Engineer: The target is a bacterial DUF4168 domain-containing protein.

Target sequence: MKTLLISIFCSVIFISNGFSQAAEEKQRLKYEAEMEQKKKEYINDFVTTLKVDDFQKEIIKQQMESYFEEFKKINMLGLQEFERKTYVQNLDDSHFSDLKAMITEDQMSKIMNALKGKWDPKEEEKKKKRKKKNKS

Starting nanobody, numbered sequentially along the chain: EVQLVESGGGLVQPGGSLTLSCAASGFVFDIYVMAWYRQAPGKKRELVAGIFLSGTTFYMDSVKGRFTISRDNAKNSVYLQMNSLRAEDTAVYYCAAREPLRNGLTYWGQGTLVTVSS

Structure prediction before any mutation:
């Protein structure tokens, strides 16, 4: 009876801790899914502004998605900043090697700008007109 | 003369598997982007999967994890392994070869029918 009560008490404590960890994990997974959806929407919206055929369009979407995944992996390596910048430069130089043959340099430049967060016609117009903040 | 000939289509039950093949001739196969498209009745032809000359592959979201594209440059052939087939995968499947140029031409096969029905 005493041993059973101790086992029940430990099980209750363990279940409570597991529930709290499960709730945190569920919230984290929800947040990640929302960010993934926003990324897909951003990519879809951007690619519709390019004058490309359907073959090129799907390749560009996939290549932009895989770029973000590689960028995320680099940031998870715990690198010093100068090493991280080198890894990102190597990614920028190599990731789109196959795609570059199939699109114009202007299109490739637009893709890179979008990946760096520099695509939004309204935001670009605001940056030209007003932004003299300590943001670069 | 560029020729692409698909084979391997047929009737299969949901959850089943098929392998599509595309035999290519009339061009330097190694330097082309190879792809599979499909067209369901009343719908637009859509890209399913592709493979660059480098061997890098890409897939539409709905087939990731179920379909695998591969190429055999020695046999001038591209394959589509389709697993866990669903009713919505029912379509005519087309092999495509794309010149890796910004104004490149896309060449098409005649298609092979895949029907997924219980």
């Amino acid at each position: 009876m005493k041993t059973l009560l101790i086992s029940i008490f430990c099980s209750v404590i363990f279940i409570s801790n597991g529930f709290s960890q499960a709730a945190e994990e569920k919230q984290r997974l929800k947040y990640e899914a929302e960010m993934e959806q926003k990324k897909k929407e951003y990519i879809n919206d951007f690619v519709t502004t390019l004058k490309v055929d359907d073959f090129q369009k799907e390749i560009i979407k996939q290549q932009m998605e895989s770029y973000f995944e590689e960028f995320k992996k680099i940031n998870m390596l715990g690198l010093q900043e100068f090493e991280r910048k080198t890894y990102v430069q190597n990614l920028d130089d190599s990731h789109f090697s196959d795609l570059k043959a199939m699109i114009t340099e202007d299109q490739m430049s637009k893709i890179m700008n979008a990946l760096k967060g520099k695509w939004d016609p309204k935001e670009e117009e605001k940056k030209k007109k007003r932004k003299k903040k300590n943001k670069s | 003369e560029v020729q692409l000939v698909e084979s391997g289509g047929g009737l299969v039950q949901p959850g089943g598997s098929l392998t599509l093949s595309c035999a290519a001739s009339g061009f330097v196969f190694d330097i082309y982007v190879m792809a599979w498209y499909r067209q369901a009745p009343g719908k637009k032809r859509e890209l399913v999967a592709g493979i660059f000359l480098s061997g890098t592959t890409f897939y539409m979201d709905s087939v990731k994890g179920r379909f695998t594209i591969s190429r055999d440059n020695a046999k001038n052939s591209v394959y589509l392994q389709m697993n866990s087939l669903r009713a919505e995968d029912t379509a005519v499947y087309y092999c495509a070869a794309r010149e890796p140029l910004r104004n490149g031409l896309t060449y098409w096969g005649q298609g092979t029918l895949v029907t997924v029905s219980s």

Analyst: All structures and binding effects here are predictions, so experiments might show something different.

Engineer: The first trial is F58G/R98S/R102Q. Binder F58 touches target I59 and Q62, and binder R102 meets target I103 and T104. Binder R98 forms a salt bridge with target D53 and lies against F55, Q56 and M102. What do these mutations do to affinity?

Analyst: They lower predicted affinity sharply, so the starting design stays. No reliable binding arrangement emerges. Stripping away both packing and charge probably hurts, though no single mutation can be blamed.

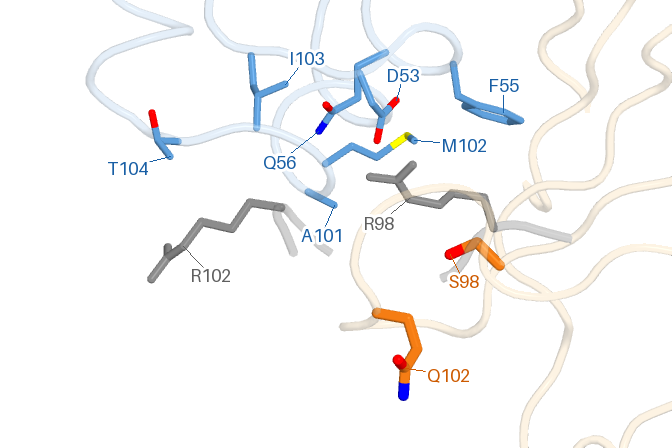
R102Q and R98S overlaid on the earlier pose near target D53, F55, I103 and T104, with old side chains gray, new ones orange and target residues blue. These views use one predicted model apiece and draw its polar contacts as dashes; the discussion ignores those that don't recur across predictions.

Engineer: L53F/S54G/F58E changes the binder's CDR2 loop, where L53 has no steady partner, S54 hydrogen-bonds to target D98, and F58 covers target I59 and Q62. Does this variant retain less affinity?

Analyst: Yes, far less is predicted, and it is dropped. Its placement is uncertain, but a charged glutamate beside the target's nonpolar I59 could contribute.

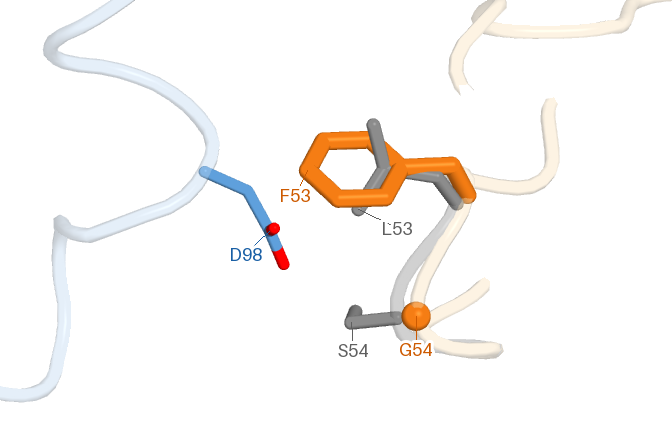
L53F and S54G overlaid on the earlier pose, with target D98.

Engineer: Binder F52 rests against target I59, Q63 and D98, binder R98 pairs with target D53, and binder L101 grazes target A101 and M102. With F52R/R98K/L101I, would binding suffer?

Analyst: Yes, modelled binding suffers greatly, and nothing is kept. The new contacts are unresolved. F52R is the most drastic chemical change and a plausible cause, but it is not isolated.

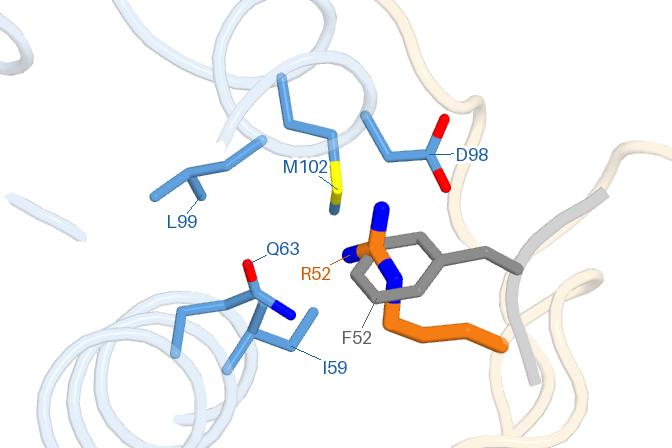
F52R with target I59, Q63 and D98.

Engineer: R98G alone removes the CDR3 side chain that reaches target D53, F55, Q56 and M102. How does it alter recognition?

Analyst: Predicted recognition worsens, so arginine stays. There is no dependable structure, but glycine can supply neither the salt bridge nor the packing, which likely explains the loss.

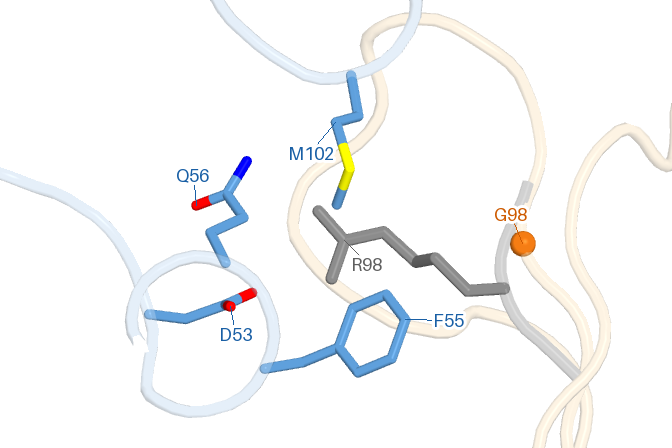
R98G with target D53, F55, Q56 and M102.

Engineer: V33, in the binder's CDR1, touches target F55 and M102. How would you classify the effect of V33K on binding?

Analyst: Greatly decreased in the prediction, so valine stays. The variant finds no clear position, perhaps because burying a charge against these hydrophobic residues is costly.

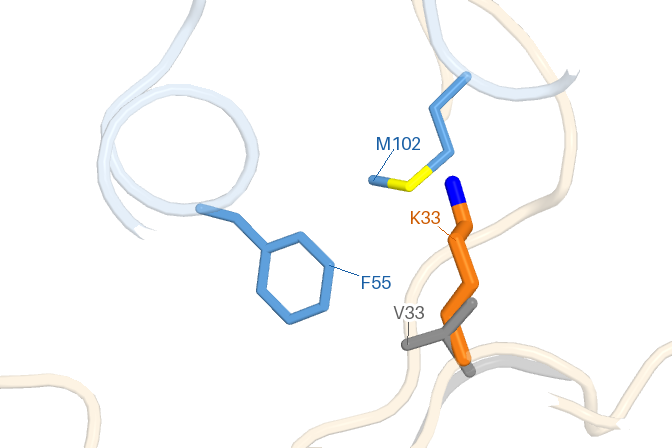
V33K with target F55 and M102.

Engineer: In F52Y/R98K/P100N, the original phenylalanine meets target I59, Q63 and D98, the arginine bridges to target D53, and the proline brushes target A101 and M102. Does the variant gain or lose affinity?

Analyst: Neither; predicted affinity is about the same, and the starting design stays. Binder K98 preserves the salt bridge and packing, suggesting lysine can substitute. Binder Y52 touches only target D98, and binder N100 has no steady partner. Binder Y32 gains target D98 and A101, while binder D61 loses both its bridge to target K40 and its proximity to like-charged E65. These shifts may offset one another.

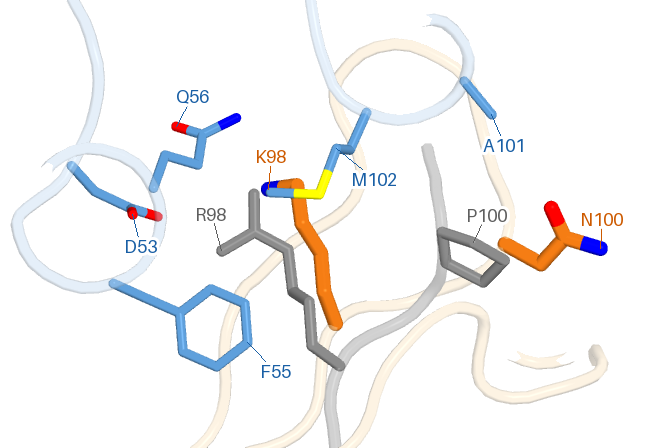
R98K and P100N with target D53, F55, A101 and M102.

Engineer: S54F/R98Y/P100S replaces the serine bonded to target D98, the arginine paired with target D53 and the proline skimming target A101 and M102. What does that do to affinity?

Analyst: It lowers computed affinity and is set aside. No trustworthy complex emerges. Tyrosine's inability to form the salt bridge may matter, though the other mutations could too.

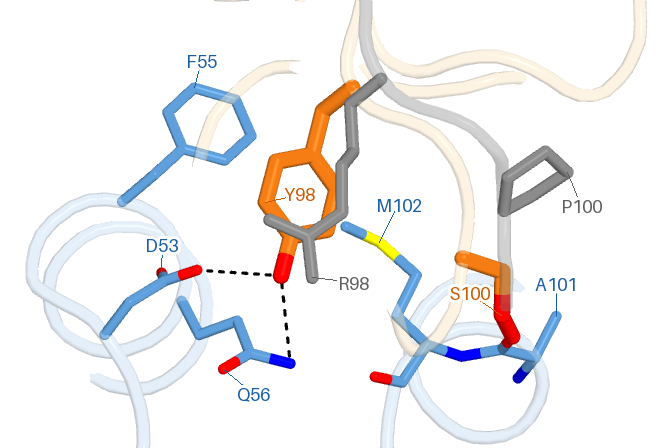
R98Y and P100S with target D53, F55, A101 and M102.

Engineer: R98M changes only the arginine contacting target D53, F55, Q56 and M102. Does it retain less affinity than the best design so far?

Analyst: Yes, it is predicted to retain less, so arginine stays. Its contacts are uncertain. Methionine is long and flexible but neutral, which suggests that charge matters here.

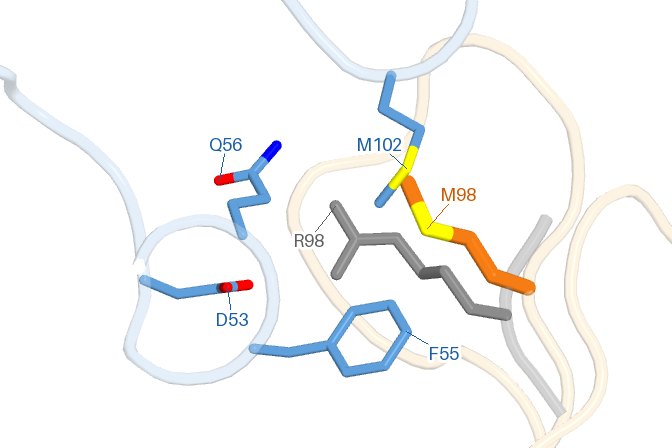
R98M with target D53, F55, Q56 and M102.

Engineer: Binder F52 lies against target I59, Q63 and D98, binder L53 lacks a steady contact, and binder L101 just reaches target A101 and M102. Would binding suffer with F52K/L53H/L101F?

Analyst: Yes, severely according to the prediction, and the set is dropped. The binder cannot be placed reliably. Trading its ring at 52 for a charge is again a suspect.

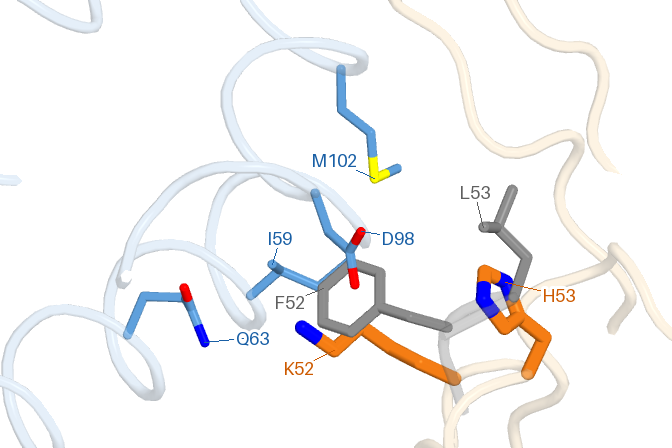
F52K and L53H with target I59, Q63, D98 and M102.

Engineer: F52D/S54K/F58W replaces both rings touching target I59 and the serine bonded to target D98. How does recognition change?

Analyst: Modelled recognition becomes much worse, so none is kept. With no settled structure, repulsion between binder D52 and target D98 is only a possibility, as is crowding by tryptophan.

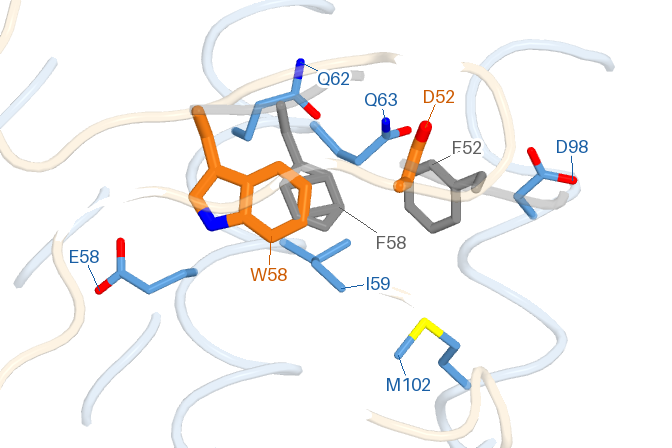
F58W and F52D with target I59, Q62, Q63 and D98.

Engineer: Binder N103 has no steady target contact. Is binding increased, decreased or unchanged with N103D?

Analyst: Essentially unchanged in the prediction, and it is not adopted. Aspartate finds no lasting partner either, probably explaining the indifference.

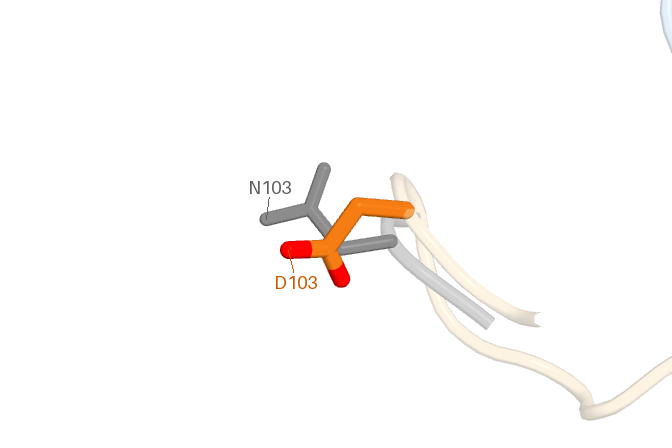
N103D, with no target residue close enough to draw.

Engineer: S54R alone replaces the hydroxyl bonded to target D98. Does it gain or lose affinity?

Analyst: Neither; expected affinity is roughly conserved, and serine stays. Arginine makes no steady contact, so the serine's hydrogen bond appears dispensable.

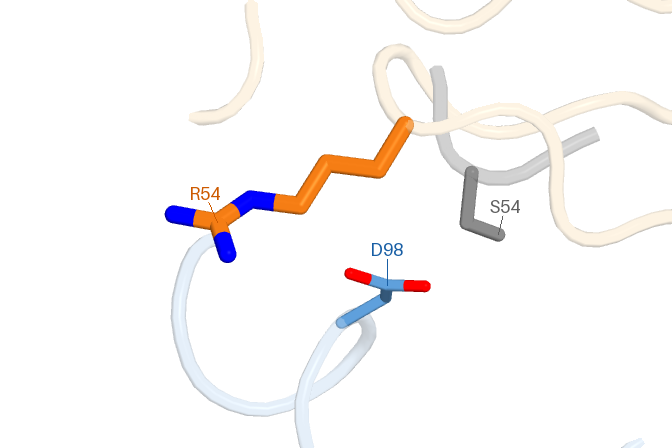
S54R with target D98.

Engineer: F58L replaces the ring against target I59 and Q62. What does it do to affinity?

Analyst: It raises predicted affinity, giving a new best design so far. Binder L58 touches target F55 and I59, while binder A35 loses contact with F55. A smaller, branched hydrophobic side chain may fit this helical surface better.

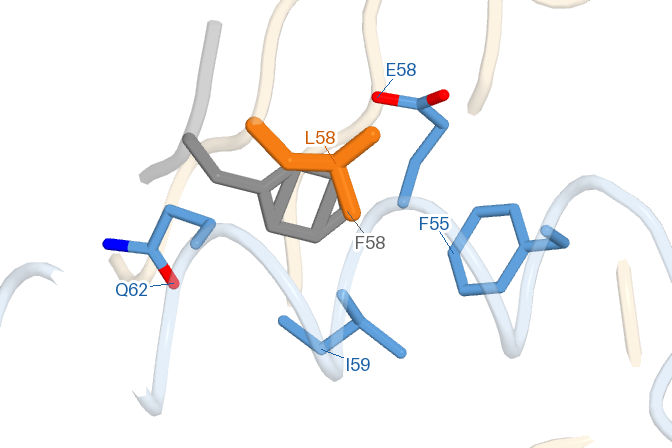
F58L with target F55, E58, I59 and Q62.

Engineer: In that design, binder F52 touches target F55, I59, D98 and M102. Does adding F52W leave less affinity?

Analyst: Yes, computed affinity falls, so phenylalanine stays. Tryptophan loses target F55 while keeping the other contacts. Its larger ring may sit less snugly.

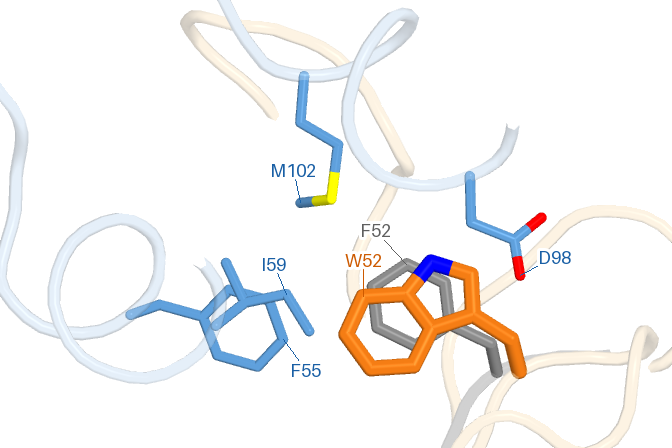
F52W with target F55, I59, D98 and M102.

Engineer: Binder R102 now lies against target M102, I103 and T104, and its backbone hydrogen-bonds to target Q56. Would binding suffer with R102P?

Analyst: No, it is predicted to improve, and R102P joins F58L. Proline keeps those contacts. Binder V33 gains target M102, binder M60 gains target E58, and binder L101 forms a backbone-to-backbone hydrogen bond with target A101. Proline restricts the backbone and may hold CDR3 in a suitable shape.

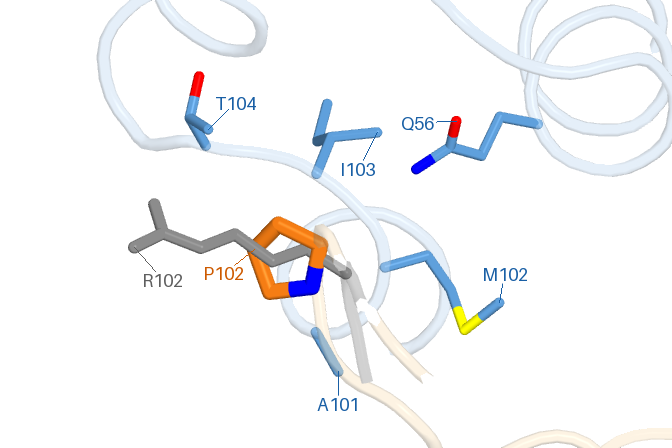
R102P with target Q56, A101, M102, I103 and T104.

Engineer: Binder T56 hydrogen-bonds to target D98. How does T56V alter recognition?

Analyst: Predicted recognition worsens, so threonine stays. Valine is similar in size but lacks the hydroxyl, and only grazes target D98. The lost bond is a likely cause, although packing also shifts elsewhere.

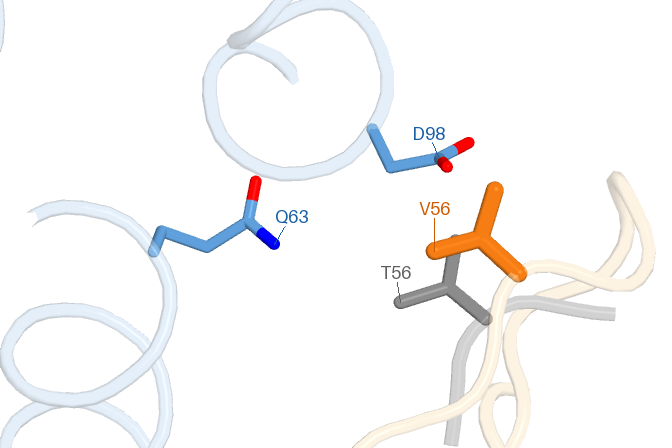
T56V with target Q63 and D98.

Engineer: Binder I31 and T106 have no steady partners, and binder P100 lightly touches target A101 and M102. How would you classify binding with I31S/P100N/T106L?

Analyst: Increased in the prediction, and all three carry forward. Binder L106 now rests against target D53 and F55. Binder S31 remains unengaged, and binder N100 skims target D98, A101 and M102.

Binder A35 and A96 also gain target F55, while binder L47 shifts from it to target I59, and binder Y59 and M60 lose contacts. Better enclosure of target F55 may explain the gain, but no mutation is isolated.

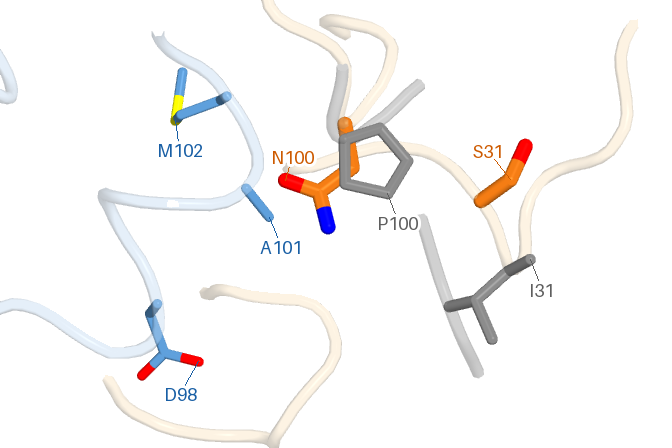
P100N and I31S with target D98, A101 and M102.

Engineer: Binder R98 now lies along target D53, F55 and Q56, with a salt bridge to D53 and a hydrogen bond to Q56. Does R98W gain or lose affinity?

Analyst: It loses a great deal of predicted affinity and is dropped. Tryptophan touches the same residues plus target M102 but makes neither polar bond, and contacts shift elsewhere. Packing apparently cannot replace those bonds.

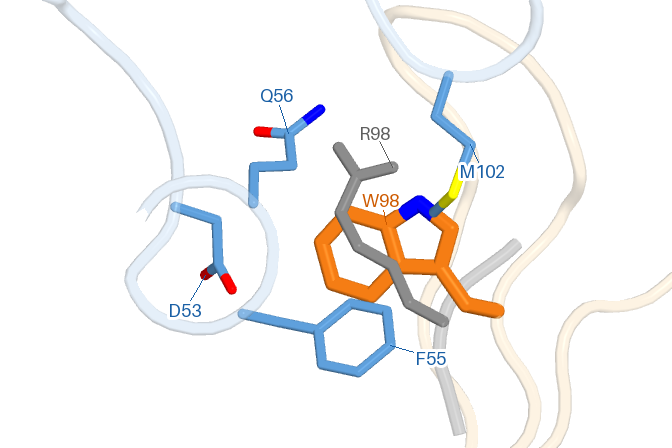
R98W with target D53, F55, Q56 and M102.

Engineer: Which design is best overall?

Analyst: The one carrying I31S/F58L/P100N/R102P/T106L. Its predicted binding is far better than the start's, with moderate confidence in the modelled interface.

Final sequence: EVQLVESGGGLVQPGGSLTLSCAASGFVFDSYVMAWYRQAPGKKRELVAGIFLSGTTLYMDSVKGRFTISRDNAKNSVYLQMNSLRAEDTAVYYCAARENLPNGLLYWGQGTLVTVSS

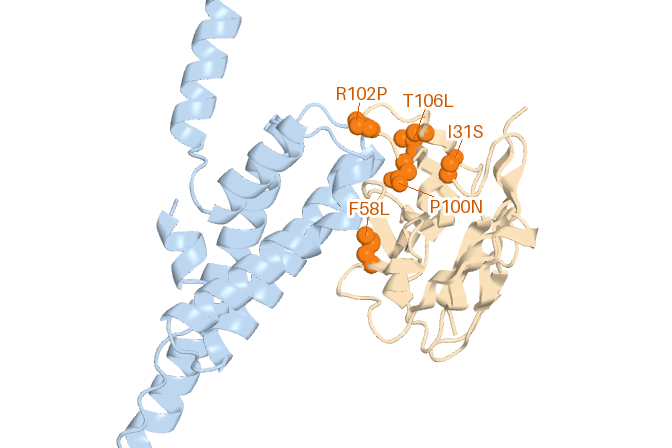
The final complex, with the target pale blue, the binder pale orange and side chains that differ from the start as orange spheres.

Engineer: What does this target want from a binder?

Analyst: The predictions favor hydrophobic cover over target F55, I59 and M102. On the binder, that means valine at 33, phenylalanine at 52, leucine at 58 and possibly leucine at 106. Binder A35, Y37, L47 and A96 also line this patch, though no trial varies them.

Around it, they favor a positive side chain at binder 98 for target D53, a hydroxyl at binder 56 for target D98, and proline at binder 102 beside target I103 and T104. Binder positions 54 and 103 appear more tolerant.

They argue against giving the binder a neutral residue at 98, lysine at 33, tryptophan at 52 or valine at 56. Charges at 52 or 58 also look unfavorable, though that evidence comes only from combined mutations.